A binder for this site on an Aeromonas transcriptional regulator faces a mixed chemical problem. The surface offers leucines, valines and phenylalanines to bury, but among them lie acidic and basic side chains, which are costly to remove from water without a partner.

Target sequence: MQNEQADPRKGFSIRLNDALSAIGWPERGRAAKIRERLPGSISEIAIRKWLVGEGYPETERVVMLAKIARVSVDYLLTGTPVSERERTLSQQELIRAVERVIQFSACDFLDPQIKLDLRVVGTELLKRI

The starting design is a 64-residue minibinder with two helices: SLSNKEKIKMIEDVIEEFRLVIYYLLDKIETEPDDEDAEKLYERAMEIMRDLKEVLKEIEKKED

Predicted structure:
């Protein structure tokens, strides 16, 4: 794994700005428009750091940014286009991931509610794939 | 019985697999916005992810 060429903060910044441009956002005022759409109390200063490559948001915020910018989380994190064929979450890879989640739900050290939630979500996902 | 290090490894592995599930659900919501069941599954999956990270944090405390 090489990070020298693609500083995570810089790569994220470039992809976020490109995605916002693609949906028609002007270059000025992006931090304020993002702040309006994010839940909770987040400063424009923190958002501006994400936009200029001086900061990196937590995973939950990356999810919300992907929704705002109309791109996948995987695109923002890695630059991999969602439309990439077999490398983008093939049906078999997704089925295998769900099956492993269900297998994990049998672990005795987990709280019973977590075990139930994993089985319910895993079973519902298998029906939809 | 499983050591705390073994439990940490198992939880980390599942969190990584569950991240793939979350990516799938996000993509489904974006491409099929009328699929209310996908949104409900996504919300539940995010709660599970938070709970798993809390379990990991608790077990990591025991290593200190």
């Amino acid at each position: 794994m090489q990070n020298e060429q693609a500083d995570p903060r810089k790569g994220f910044s470039i992809r976020l700005n490109d995605a916002l441009s693609a949906i028609g956002w002007p270059e000025r005022g992006r931090a304020a428009k993002i702040r309006e759409r994010l839940p909770g109390s987040i400063s424009e200063i923190a958002i501006r750091k994400w936009l200029v490559g001086e900061g990196y948001p937590e995973t939950e915020r990356v999810v919300m940014l992907a929704k705002i910018a109309r791109v996948s989380v995987d695109y923002l994190l890695t630059g991999t286009p969602v439309s990439e064929r077999e490398r983008t979450l093939s049906q078999q890879e997704l089925i295998r991931a769900v099956e492993r989640v269900i297998q994990f739900s049998a672990c005795d050290f987990l709280d019973p509610q977590i075990k139930l939630d994993l089985r319910v979500v895993g079973t519902e996902l298998l029906k939809r794939i | 019985s499983l050591s705390n290090k073994e439990k940490i490894k198992m939880i980390e592995d599942v969190i990584e697999e569950f991240r793939l599930v979350i990516y799938y659900l996000l993509d489904k919501i974006e491409t099929e916005p009328d699929d209310e069941d996908a949104e409900k599954l996504y919300e539940r999956a995010m709660e599970i992810m938070r709970d798993l990270k809390e379990v990991l944090k608790e077990i990591e405390k025991k290593e200190d």

Every structure here, and every gain, loss or tie, comes from computation rather than measurement.

## Round 1: E30R + D64Q

The binder's Glu30, in helix 1, grazes target Lys67 and Arg70, while its terminal Asp64 has no lasting contact. The pair is predicted to be harmless, and the starting design remains the running best. The binder shifts, but neither new residue engages the target, which may explain why the charge changes matter so little.

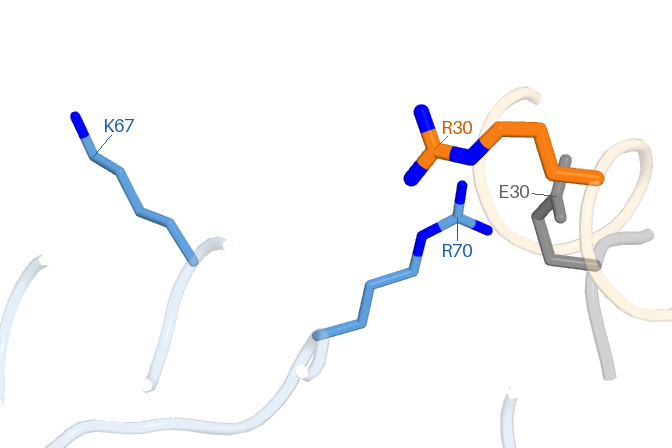
E30R beside target Lys67 and Arg70, with the old side chain in gray, the new in orange and target residues in blue. In every panel, a dashed line is a polar contact in that particular model; the discussion ignores those that don't recur across predictions.

## Round 2: M10L + I48E

Met10 in helix 1 rests on target Phe104 and Phe109, and Ile48 in helix 2 meets target Asp117, Leu118 and Val121. Predicted affinity decreases, and both mutations are dropped. No reliable binding arrangement emerges. A glutamate facing greasy residues and an aspartate is a plausible cause, though its effect cannot be separated from that of M10L.

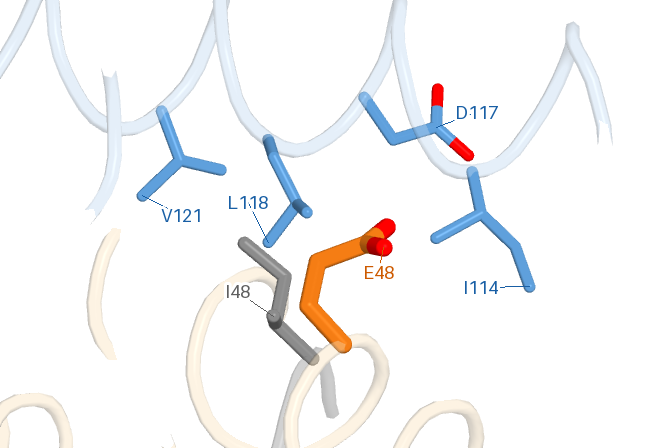
I48E with target Ile114, Asp117, Leu118 and Val121.

## Round 3: L52Y

Leu52, in helix 2, lightly touches target Phe104 and Ile114. The mutation is predicted to be harmful, so leucine stays. The binder can no longer be placed with confidence, perhaps because tyrosine's ring and hydroxyl fit poorly beside this nonpolar patch.

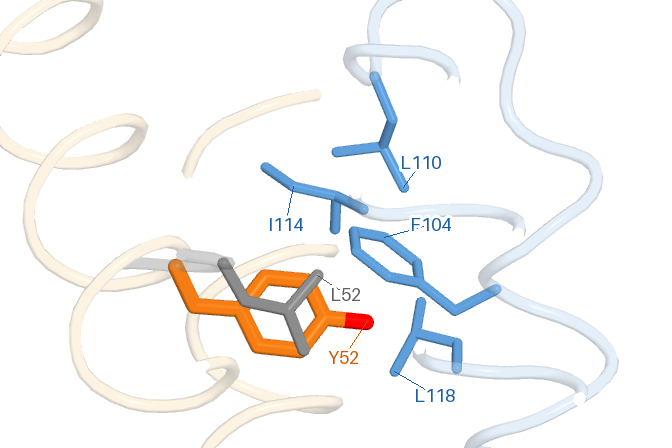
L52Y with target Phe104, Leu110, Ile114 and Leu118.

## Round 4: Y23D + E30K

In helix 1, Tyr23 brushes target Val73, and Glu30 skims target Lys67 and Arg70. Predicted affinity holds steady, and neither mutation is kept. In a shifted pose, Asp23 lies near the like charge of target Glu86, and Lys30 has no stable partner. Water may screen the repulsion.

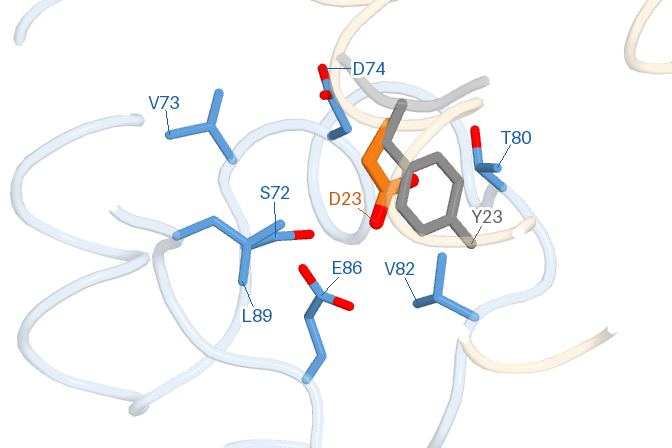
Y23D amid target residues including Val73, Asp74, Glu86 and Leu89.

## Round 5: K7F + E17W

Lys7 in helix 1 lies against target Phe109. Further along, Glu17 touches target Ala97 and Arg100, forming a salt bridge with the latter. The modelled interface deteriorates sharply, and the pair is discarded. There is no dependable pose to inspect. Losing the salt bridge could contribute, as could the bulk of either new ring.

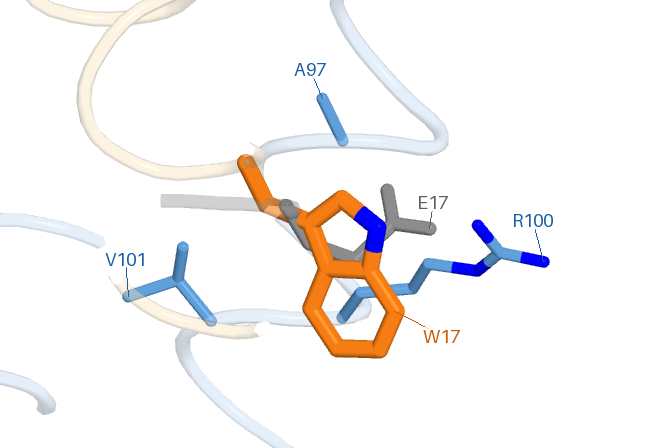
E17W with target Ala97, Arg100 and Val101.

## Round 6: Y23F

This mutation removes the hydroxyl from binder Tyr23, which just reaches target Val73. The modelled interface is about as good as before, and tyrosine stays. The pose moves and Phe23 makes no persistent contact, suggesting that the hydroxyl contributes little here.

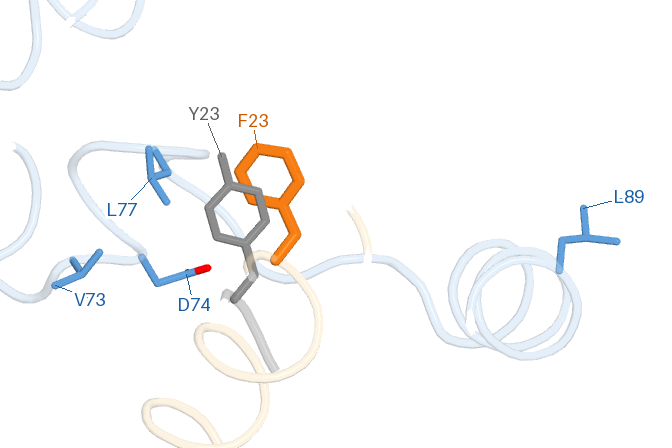
Y23F with target Val73, Asp74, Leu77 and Leu89.

## Round 7: E30S + A38E

Binder Glu30 has only glancing contact with target Lys67 and Arg70, as does Ala38 in helix 2 with target Arg128. The pair is predicted to be neutral and is not adopted. Ser30 finds no partner, and Glu38 only grazes Arg128. As the binder shifts, its Asp37 forms a salt bridge with Arg128 and its Val21 and Leu41 gain packing, while its Leu20 leaves target Leu89. These exchanges apparently bring no net benefit.

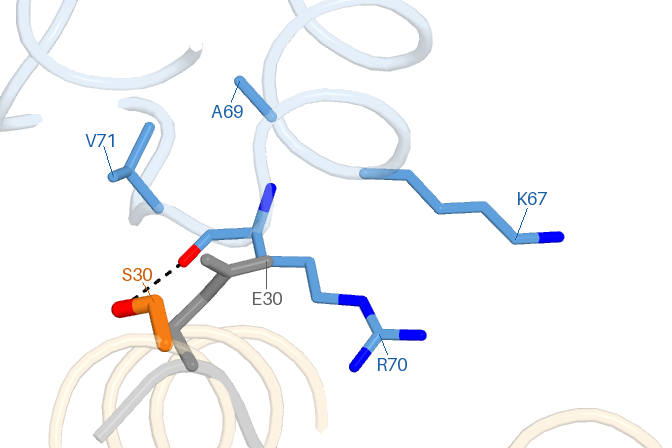
E30S with target Lys67, Ala69, Arg70 and Val71.

## Round 8: L2F + V55I

Leu2, in the binder's opening loop, leans on target Phe109, and Val55 in helix 2 brushes target Ile114. Predicted affinity is essentially unchanged, so the running best stands. Phe2 still meets Phe109 and Ile55 settles against Ile114, but binder Ile59 loses Phe109. The larger side chains may simply trade one contact for another.

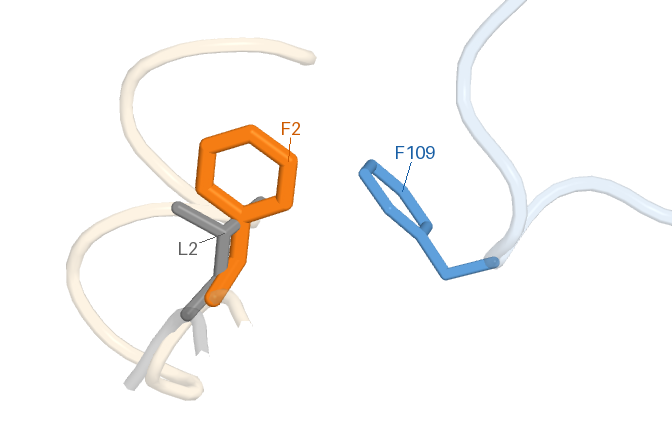
L2F beside target Phe109, with the old binder overlaid on the new pose.

## Round 9: A38S

Binder Ala38 sits just within reach of target Arg128. Serine is predicted to be harmless there but is not carried forward. It has no regular contact of its own. Binder Asp37 again pairs with Arg128, suggesting that this bridge adds little.

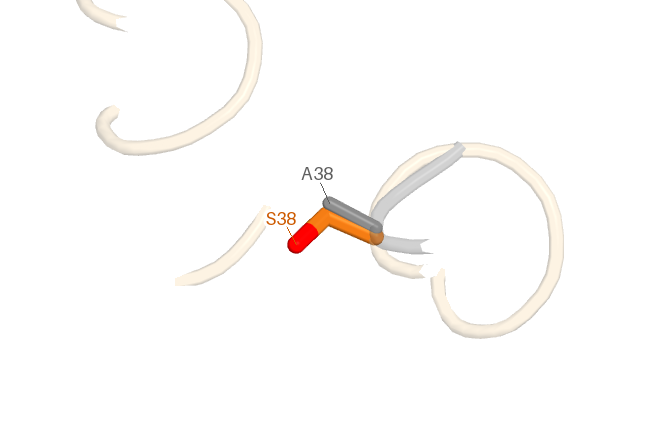
A38S, with the old binder overlaid on the new pose and no target residue near enough to draw.

## Round 10: A45S

Ala45, in helix 2, has no consistent contact with the target. The modelled interface improves, and A45S enters the running best. Ser45 only brushes target Val121, too faint a contact to explain the gain.

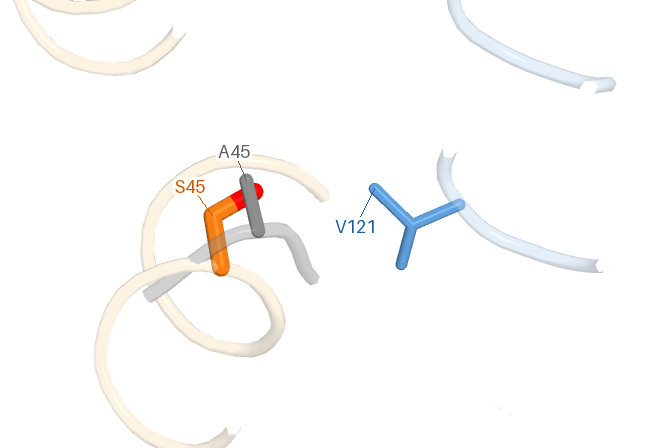
A45S beside target Val121.

## Round 11: D64Q

Asp64, at the binder's tail, has no regular partner on the target. Predicted affinity stays level, and aspartate is retained. Gln64 is equally unengaged, so this side chain's charge probably matters little.

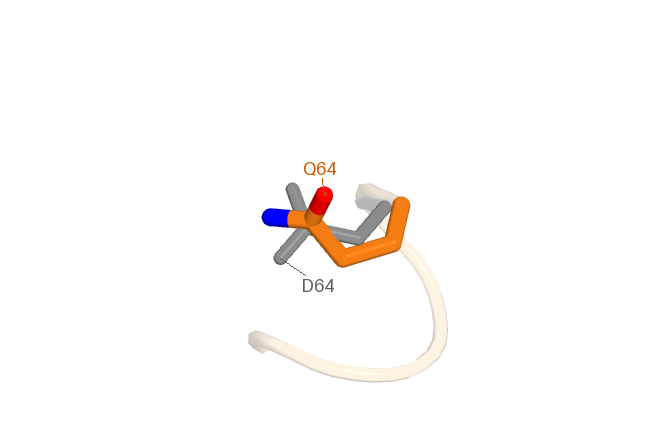
D64Q, with the old binder overlaid on the new pose and no target residue in drawing range.

## Round 12: F18W + D35S

Phe18 in helix 1 nestles against target Val101 and Val121, while Asp35, in the loop between the helices, forms a salt bridge with target Arg128. Together the mutations are predicted to be harmful, and both are dropped. Trp18 keeps both valines and adds target Leu125, but Ser35 only skims Arg128. The lost charge pair, crowding by the larger ring, or both could be responsible.

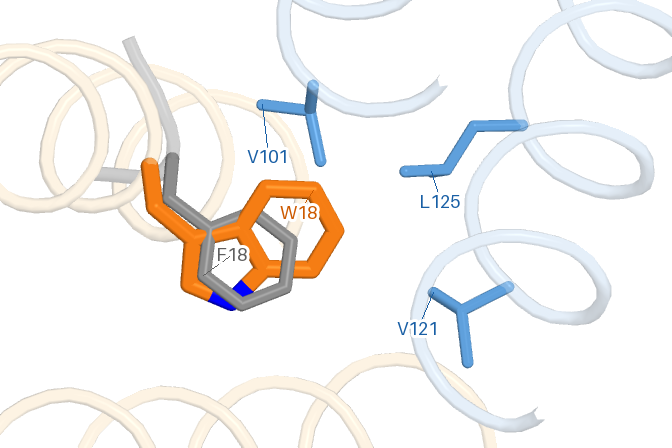
F18W with target Val101, Val121 and Leu125.

## Round 13: I48L

Binder Ile48 lies against target Asp117, Leu118 and Val121. With its isomer leucine, predicted affinity increases greatly, and I48L joins A45S in the running best.

Leu48 touches the same residues, but the binder resettles. Over in helix 1, Val14 now reaches target Val101, and Val21 reaches target Ala97 and Val98. Leucine branches one carbon further from the backbone than isoleucine does, and that shape may let both helices sit more snugly while keeping this position nonpolar.

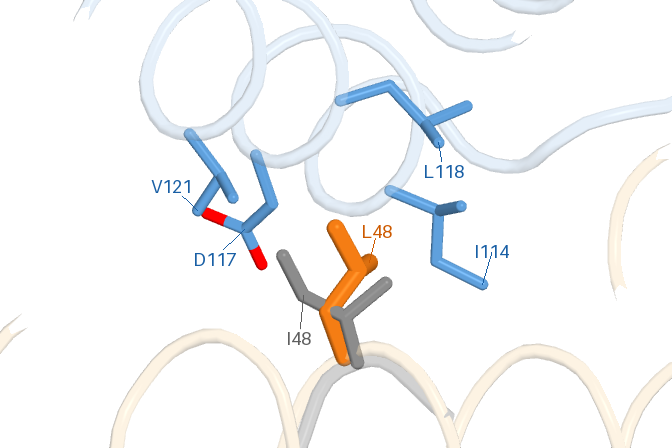
I48L with target Ile114, Asp117, Leu118 and Val121, the old binder overlaid on the new pose.

## Round 14: E17N

Binder Glu17 contacts target Ala97 and pairs its charge with target Arg100. The modelled interface deteriorates, so glutamate stays. The shorter, neutral Asn17 touches both residues but cannot form the salt bridge, and binder Val21 slips off target Ala97 and Val98. Binder Leu26 gains target Lys67, apparently without compensating. The bridge may help position helix 1, which would also fit round 5.

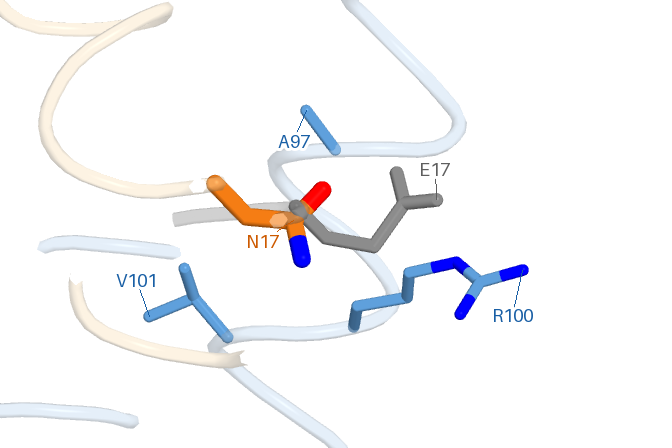
E17N with target Ala97, Arg100 and Val101.

## Round 15: R44K

Arg44 in helix 2 forms a salt bridge with target Asp117 and rests on target Val121. Predicted affinity decreases, and arginine is retained. Lys44 preserves both interactions, so charge alone does not explain the loss. Its different shape may alter the seating: binder Val21 loses target Ala97, although binder Tyr24 gains target Leu125.

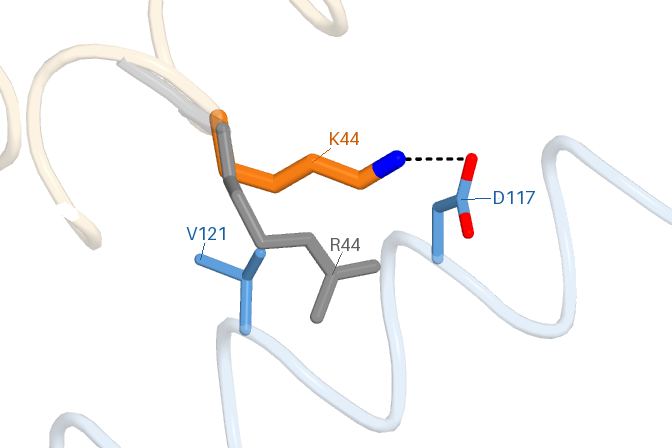
R44K with target Asp117 and Val121, the old binder overlaid on the new pose.

## Round 16: I11L + T31E

In helix 1, Ile11 presses against target Phe104 and Phe109, while Thr31 has no lasting contact. The pair is predicted to be helpful, and both mutations join the running best. The pose adjusts, with Leu11 on the same rings and Glu31 still unengaged. Leucine may fit the rings better, and both new residues generally favor helices more than the old ones, but neither can be credited alone.

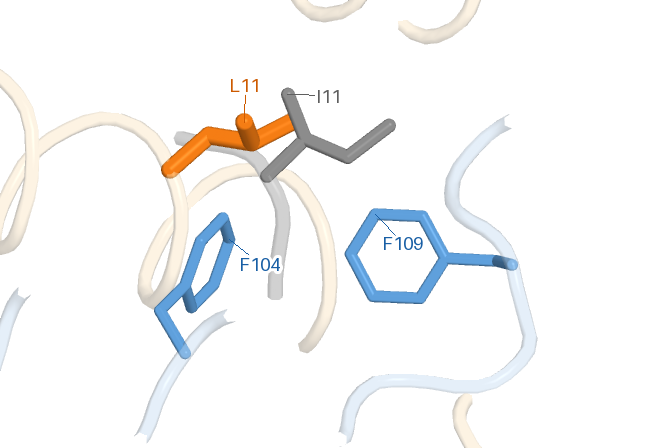
I11L with target Phe104 and Phe109.

## Round 17: M46H

Met46, in helix 2, makes no sustained contact with the target. The mutation is predicted to be harmful and is discarded. His46 makes none either, while elsewhere binder Leu25 gains target Leu125 and binder Val21 loses target Val98. The contacts offer no clear explanation.

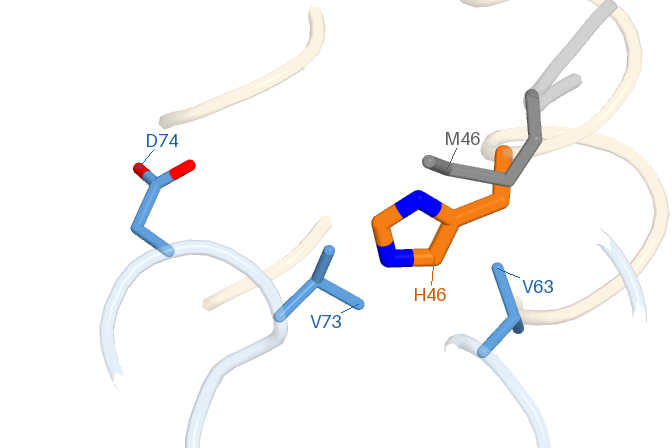
M46H with target Val63, Val73 and Asp74.

## The final design and what the target wants

The overall best design carries I11L + T31E + A45S + I48L. Its interface is confidently modelled and greatly improved over the start.

Final sequence: SLSNKEKIKMLEDVIEEFRLVIYYLLDKIEEEPDDEDAEKLYERSMELMRDLKEVLKEIEKKED

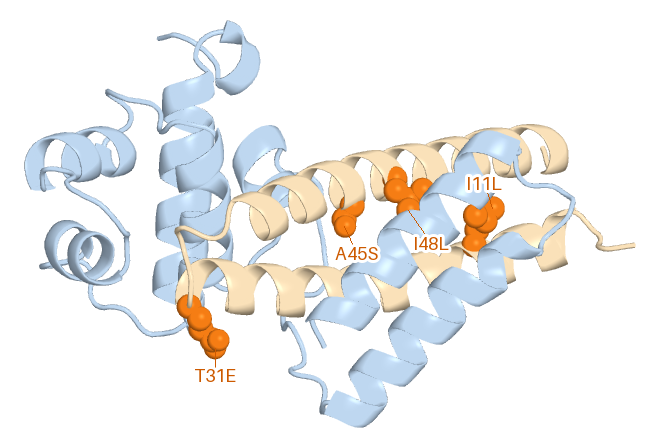
The final complex, with the target in pale blue, the binder in pale orange and the mutated side chains as orange spheres.

The predictions favor a well-fitted nonpolar face across both binder helices. Binder Met10, Leu11, Val14 and Leu52 cover target Phe104, while Leu2, Lys7, Leu11, Val55 and Ile59 surround target Phe109. Binder Phe18, Val21, Leu41 and Leu48 cover the patch containing target Val101, Val121 and Leu125. Shape appears to matter as well as greasiness, most clearly in the preference for leucine at position 48.

Around that core, the predictions favor binder Glu17 opposite target Arg100, arginine over lysine at binder position 44 and, less certainly, binder Asp35 opposite target Arg128. They also prefer the binder's Ser45 and Met46, for unclear reasons. They argue against tyrosine at binder position 52 and, on evidence from paired mutations only, against a negative charge at 48 or bulkier rings at 7, 17 and 18. The substitutions tried at binder positions 23, 30, 38 and 64 leave predicted affinity about where it was.